User: The target is the 60S ribosome subunit biogenesis protein NIP7 pre-PUA domain-containing protein, or one domain of it: MKRIKSRDVYAMLEYYGIKKRINAIFFVTEGGKVFMIPEYIDIPAKIYSVGLCIGKIEKEGFRFTIEGAQIFYNLATKQILELNDEQLYDWVRGINTKVNVKDGYYILKYKDDIVGGGKVKNGVLWNFVKKNRRIKKL

The starting nanobody is: QVKLEESGGGLVQAGGSLRLSCAASGRTFSILLTGWFRQTPGKERELVAAILAGSDYTHYADSVKGRFTISRDNAKSTVYLQMNSLKPEDTAVYYCAAIYLRNGPTYWGPGTQVTVSS

Co-folded model of the target and the binder:
């Protein structure tokens, strides 16, 4: 796990219209997972412990975790996808669902709730919710 | 934390009706989805019905469609399962389950026994 400069993180977050910063330090894994520690803490680079995983750097962009989406939603001005009832039911069950938005990465919203981050490709929202958050055997 | 409590189980004759209740308390405002599951001895737990927290969108297992109705009373933080035209095959322990917005596990109630006699 390496420390990553805040400016490099916020360059990726600008895709979501996020311009205001949170006072935090950031780390990235070799697999592209981004971790955030919200407070200034003087930690040796070799002994970074787990912060909060806010998302993953993927080939085509940055995908929020549900935790990252919830933290950053109030700072975001674009790339917010509102799900209808059927789409939310698919999402919670870990099933890909059809959407009518451009390909890209989105913060997912259902009514007043932020329910995750997702990738849309060819009119399909890909599900990245962990298996243990799904209703089994649907 | 949320706590789920089922009630309304019991013994009923075939063709009869029961109404199960799942009362939620604690941090209920973050629930996305509430469902009823059932389990018979030696078998896996199976979904019976589910309802979204923010709407009347529902889903039913094929085996109960037309006989069971799931509903919600937001004022009481309670989800109901109206079970009509009960069959002996409906005999099971019925569990209420809830999924939160947050990155947490599915929460389960302790279960309530439903027994349908011939």

How does it sit on the target?

Reply: All structures and binding effects here are predicted, not measured. Numbering runs sequentially along each chain.

The binder's L32, L33, A50, L52, Y57 and H59 gather around a target helix bearing D85, Y89 and V92, while G54 and S55 in CDR2 supply hydrogen bonds. In CDR3, I99 meets target V92 and I135, and L101 meets target D113 and V115. Framework residues F37, E44 and L47 reach target I135, K137 and L138, respectively.

User: What do G54L and Y57M do together?

Reply: The G54 backbone hydrogen-bonds to target K111, and Y57 lies against target D85, E86 and Y89. The pair is predicted to impair binding severely, so the starting design remains the reference, the best so far. No reliable pose emerges, and neither substitution can be blamed alone.

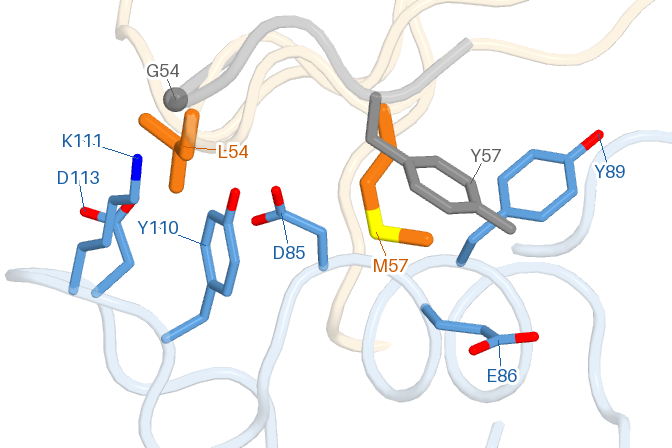
G54L and Y57M overlaid on the earlier pose, with old side chains gray, new ones orange and target residues, including Y89 and K111, blue. These views use one predicted model apiece and draw its polar contacts as dashes; the text follows the consensus of the predictions, so the two can differ.

User: What about Y57W?

Reply: This enlarges the ring resting on target D85, E86 and Y89. The modelled interaction gets weaker. The new contacts are uncertain, but tryptophan may be too broad for this spot.

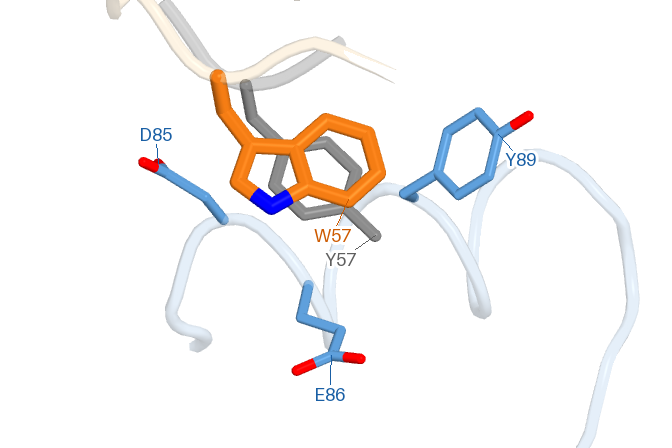
Y57W beside target D85, E86 and Y89.

User: And Y57R?

Reply: A positive charge replaces the ring beside target D85, E86 and Y89. The calculation strongly disfavors it. With no dependable pose, one can only infer that aromatic packing matters more here than complementing the acids.

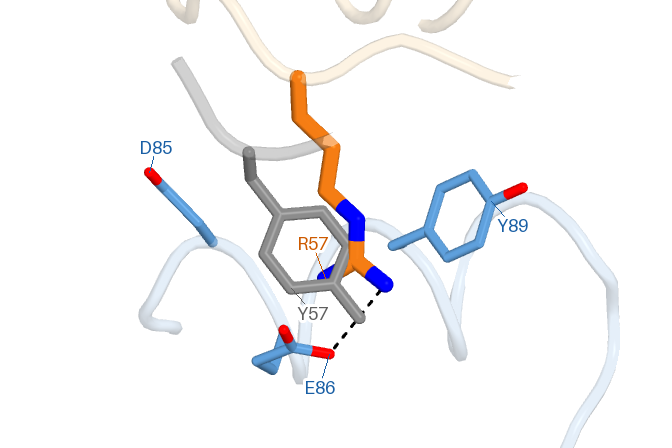
Y57R near target D85, E86 and Y89.

User: How does S55G fare?

Reply: S55 hydrogen-bonds to target D85 and Y110. Glycine is predicted to diminish binding. Its placement is unclear, though losing the hydroxyl and loosening the loop are plausible costs.

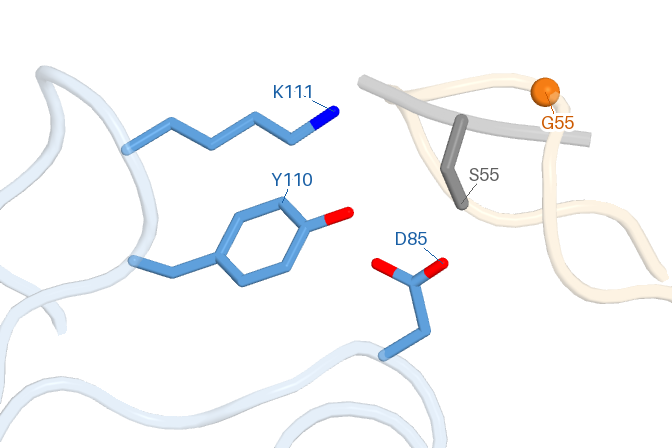
S55G laid onto the earlier pose, by target D85, Y110 and K111.

User: What happens with Y57F plus N103L?

Reply: Y57 leans on target D85, E86 and Y89, whereas N103 in CDR3 only grazes target I66. The variant is about level by the score, so the reference stays. Both new residues keep those contacts, although binder L52 loses touch with target Y89. The tyrosine hydroxyl appears dispensable.

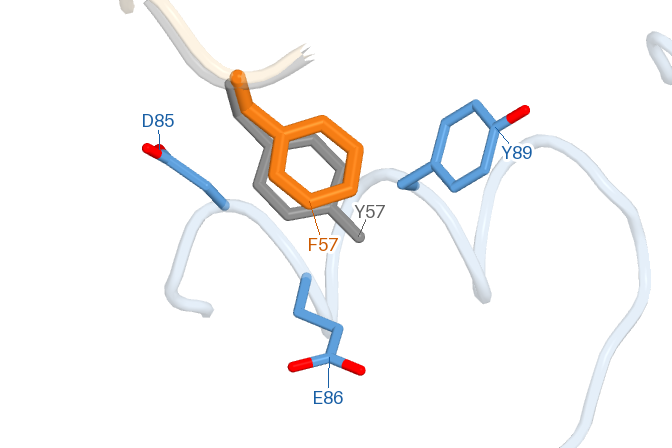
Y57F with target D85, E86 and Y89.

User: What does S55K do?

Reply: A long, positive side chain replaces the small hydrogen-bond partner of target D85 and Y110. The modelled interaction gets much weaker. No clear arrangement results; lysine may simply not fit where serine does.

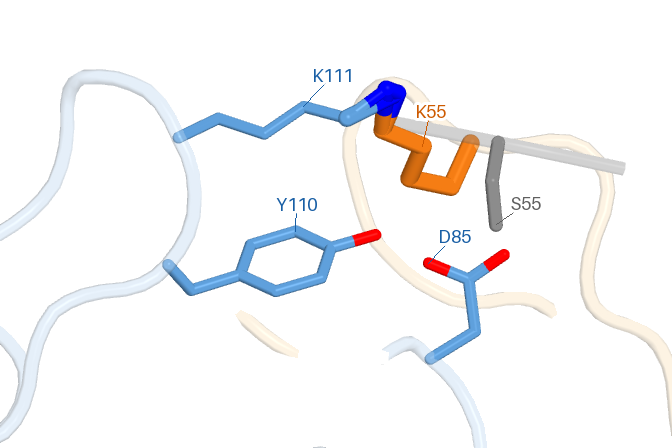
S55K beside target D85, Y110 and K111.

User: How about L32W with L33Y?

Reply: In CDR1, L32 touches target V92 and V115, and L33 touches target Y89 and V92. This variant is far inferior by the score. It cannot be placed reliably, but one or both rings may crowd the hydrophobic patch around target V92.

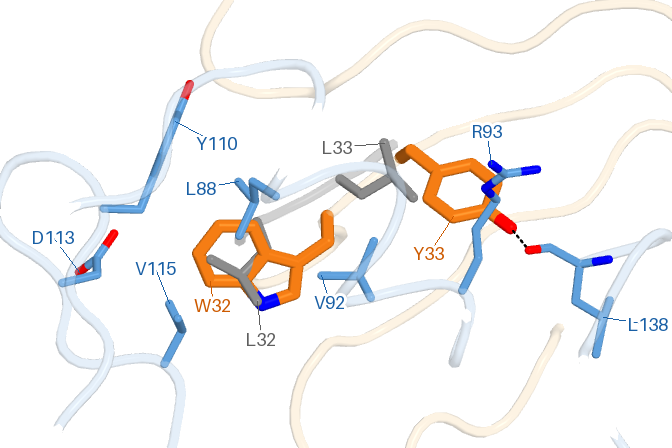
L32W and L33Y around target V92, R93 and V115.

User: And L52F?

Reply: L52 in CDR2 nestles against target D85, L88 and Y89. Phenylalanine is predicted to diminish binding sharply. The geometry is unresolved, but since both side chains are hydrophobic, size or shape is the likely problem.

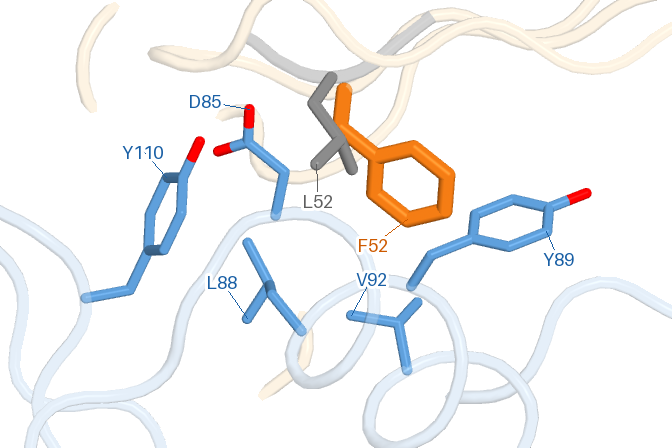
L52F overlaid on the earlier pose, near target D85, L88 and Y89.

User: What about S55E?

Reply: An acid replaces the hydroxyl bonded to target D85 and Y110. It is heavily disfavored by the calculation. No trustworthy pose shows why, though extra length and repulsion from target D85 could both contribute.

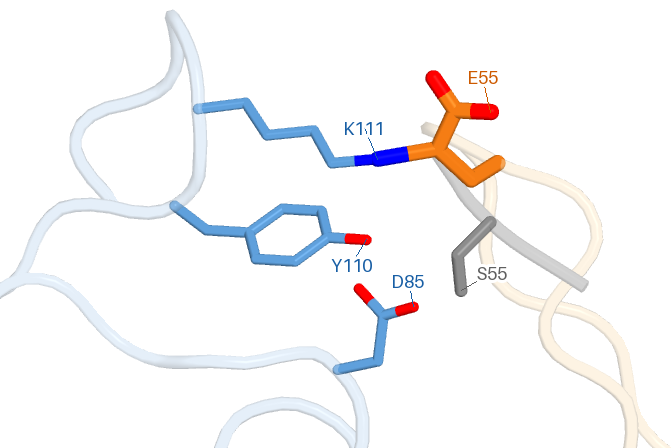
S55E near target D85, Y110 and K111.

User: What comes of I99W with L101M?

Reply: I99 contacts target V92 and I135, and L101 contacts target D113 and V115. Together the substitutions are predicted to impair binding. The new contacts are uncertain; branched aliphatic side chains may fit better at one or both positions.

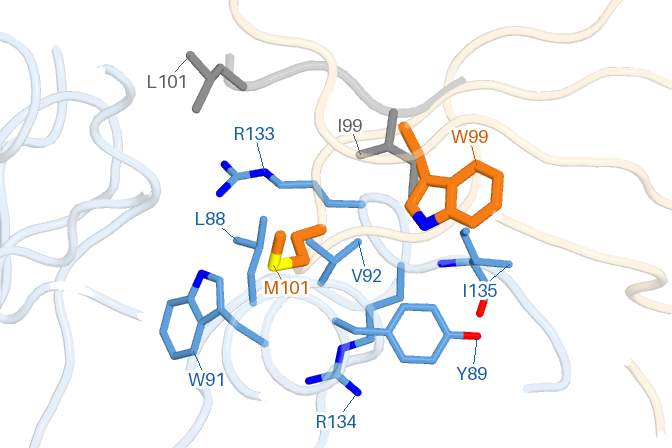
I99W and L101M laid onto the earlier pose, by target W91, V92 and I135.

User: And S55D?

Reply: This puts a shorter acid in place of the serine bonded to target D85 and Y110. By the score it is far inferior, and its pose is unsettled. With lysine and both acids faring badly, and glycine also losing ground, the site seems to prefer a small, neutral hydrogen-bonding group.

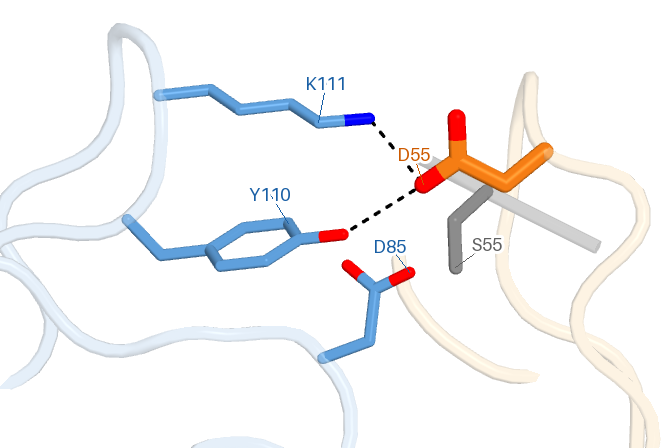
S55D with target D85, Y110 and K111.

User: What do R102V and G104L do?

Reply: Neither original CDR3 residue has a lasting contact with the target. The pair is predicted to boost binding and becomes the reference. L104 now rests against target I66, while V102 still has no consistent partner. Added hydrophobic contact is a plausible cause, but the two substitutions are not tested separately.

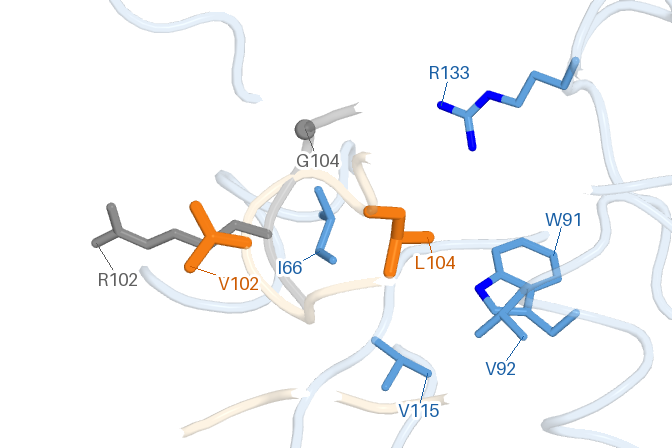
R102V and G104L near target I66, W91 and R133, with the old binder laid onto the new pose.

User: From there, what about L101D with N103G?

Reply: L101 lies on target D113 and V115, and N103 brushes target I66, E67 and R133. The modelled interaction gets weaker, so neither substitution is kept. Without a firm pose, possible causes include an acid facing target D113, lost hydrophobic contact and a floppier loop.

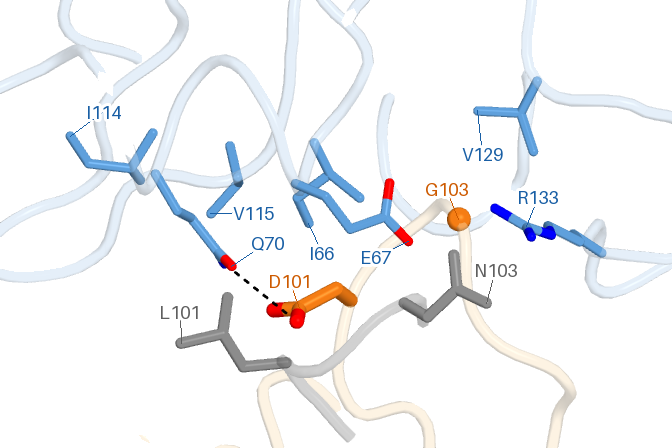
L101D and N103G by target I66, E67, V115 and R133.

User: How does P105R fare?

Reply: P105 in CDR3 makes no persistent target contact. Arginine is favored by the calculation and joins V102 and L104 in the reference. It finds no steady partner either, although binder L32 regains its starting contact with target V115. The contacts at position 105 do not explain the gain.

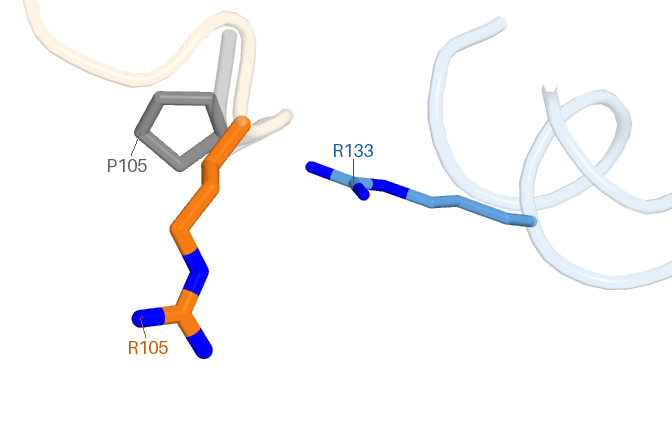
P105R with target R133.

User: What does L33Y do as a single substitution?

Reply: In this reference, L33 sits among target Y89, V92, R93 and L138. Tyrosine is predicted to impair binding greatly. No convincing pose remains, suggesting that this ring is too bulky even without L32W.

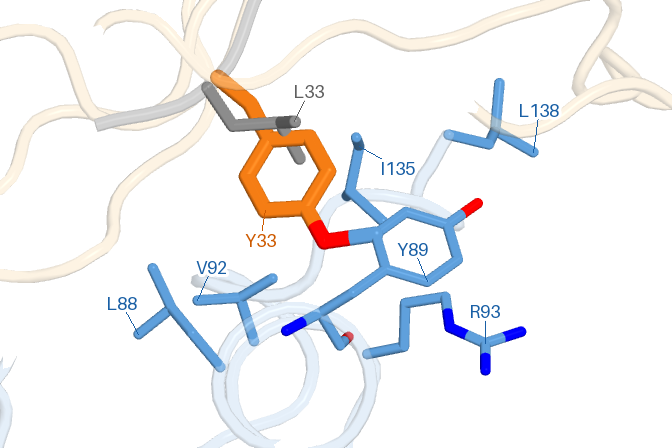
L33Y among target Y89, V92, R93 and L138.

User: And Y57R on this reference?

Reply: Y57 still lies along target D85, E86 and Y89. Arginine is again far inferior by the score, with no settled placement. The altered CDR3 apparently does not make up for losing the ring.

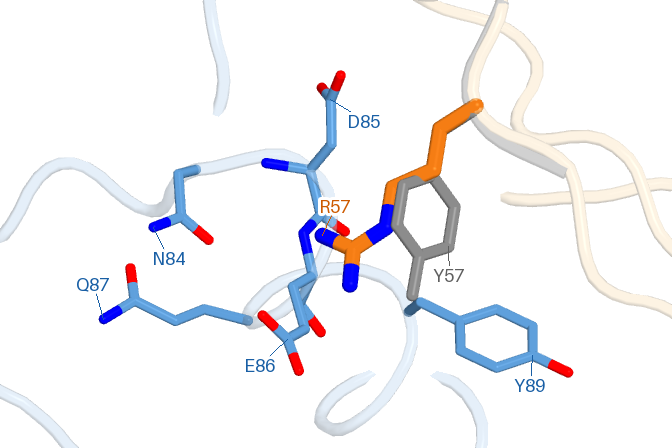
Y57R overlaid on the earlier pose, beside target D85, E86 and Y89.

User: What about G54K?

Reply: G54 makes a backbone hydrogen bond to target K111. With lysine the modelled interaction gets stronger, and this variant becomes the reference. K54 lies against target K111 and forms a salt bridge with target D113, while binder L52 loses contact with target Y89. The new charge pair probably outweighs what is lost, and glycine is evidently not required here.

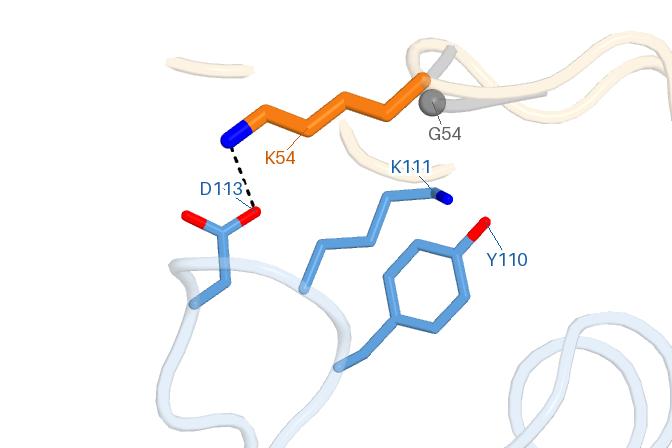
G54K near target Y110, K111 and D113.

User: Which design is best overall?

Reply: The one carrying G54K, R102V, G104L and P105R, which is far superior to the start by the score and has a confidently predicted interface: QVKLEESGGGLVQAGGSLRLSCAASGRTFSILLTGWFRQTPGKERELVAAILAKSDYTHYADSVKGRFTISRDNAKSTVYLQMNSLKPEDTAVYYCAAIYLVNLRTYWGPGTQVTVSS

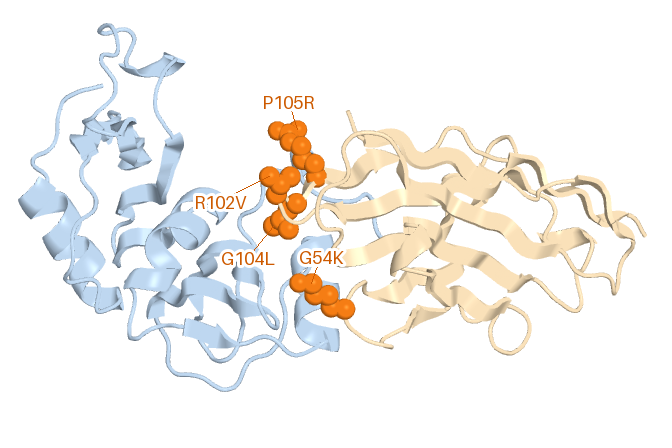
The final complex, with the target pale blue, the binder pale orange and the side chains from G54K, R102V, G104L and P105R as orange spheres.

User: What does this target want from a binder?

Reply: The predictions favor aliphatic side chains at binder positions 32, 33, 52, 99 and 101, covering target L88, Y89, V92 and V115. Binder position 57 suits tyrosine, or apparently phenylalanine, against the helix. In the same loop, they favor serine at 55 to hydrogen-bond with target D85, and lysine at 54 to pair with target D113. In CDR3, they favor L104 against target I66, tested only alongside V102, and R105 for reasons that remain unclear.

They argue against charge or glycine at binder position 55, arginine or tryptophan at 57, tyrosine at 33 and phenylalanine at 52. Tryptophan at 32 or 99 and methionine or aspartate at 101 also look unpromising, though that evidence comes only from paired substitutions.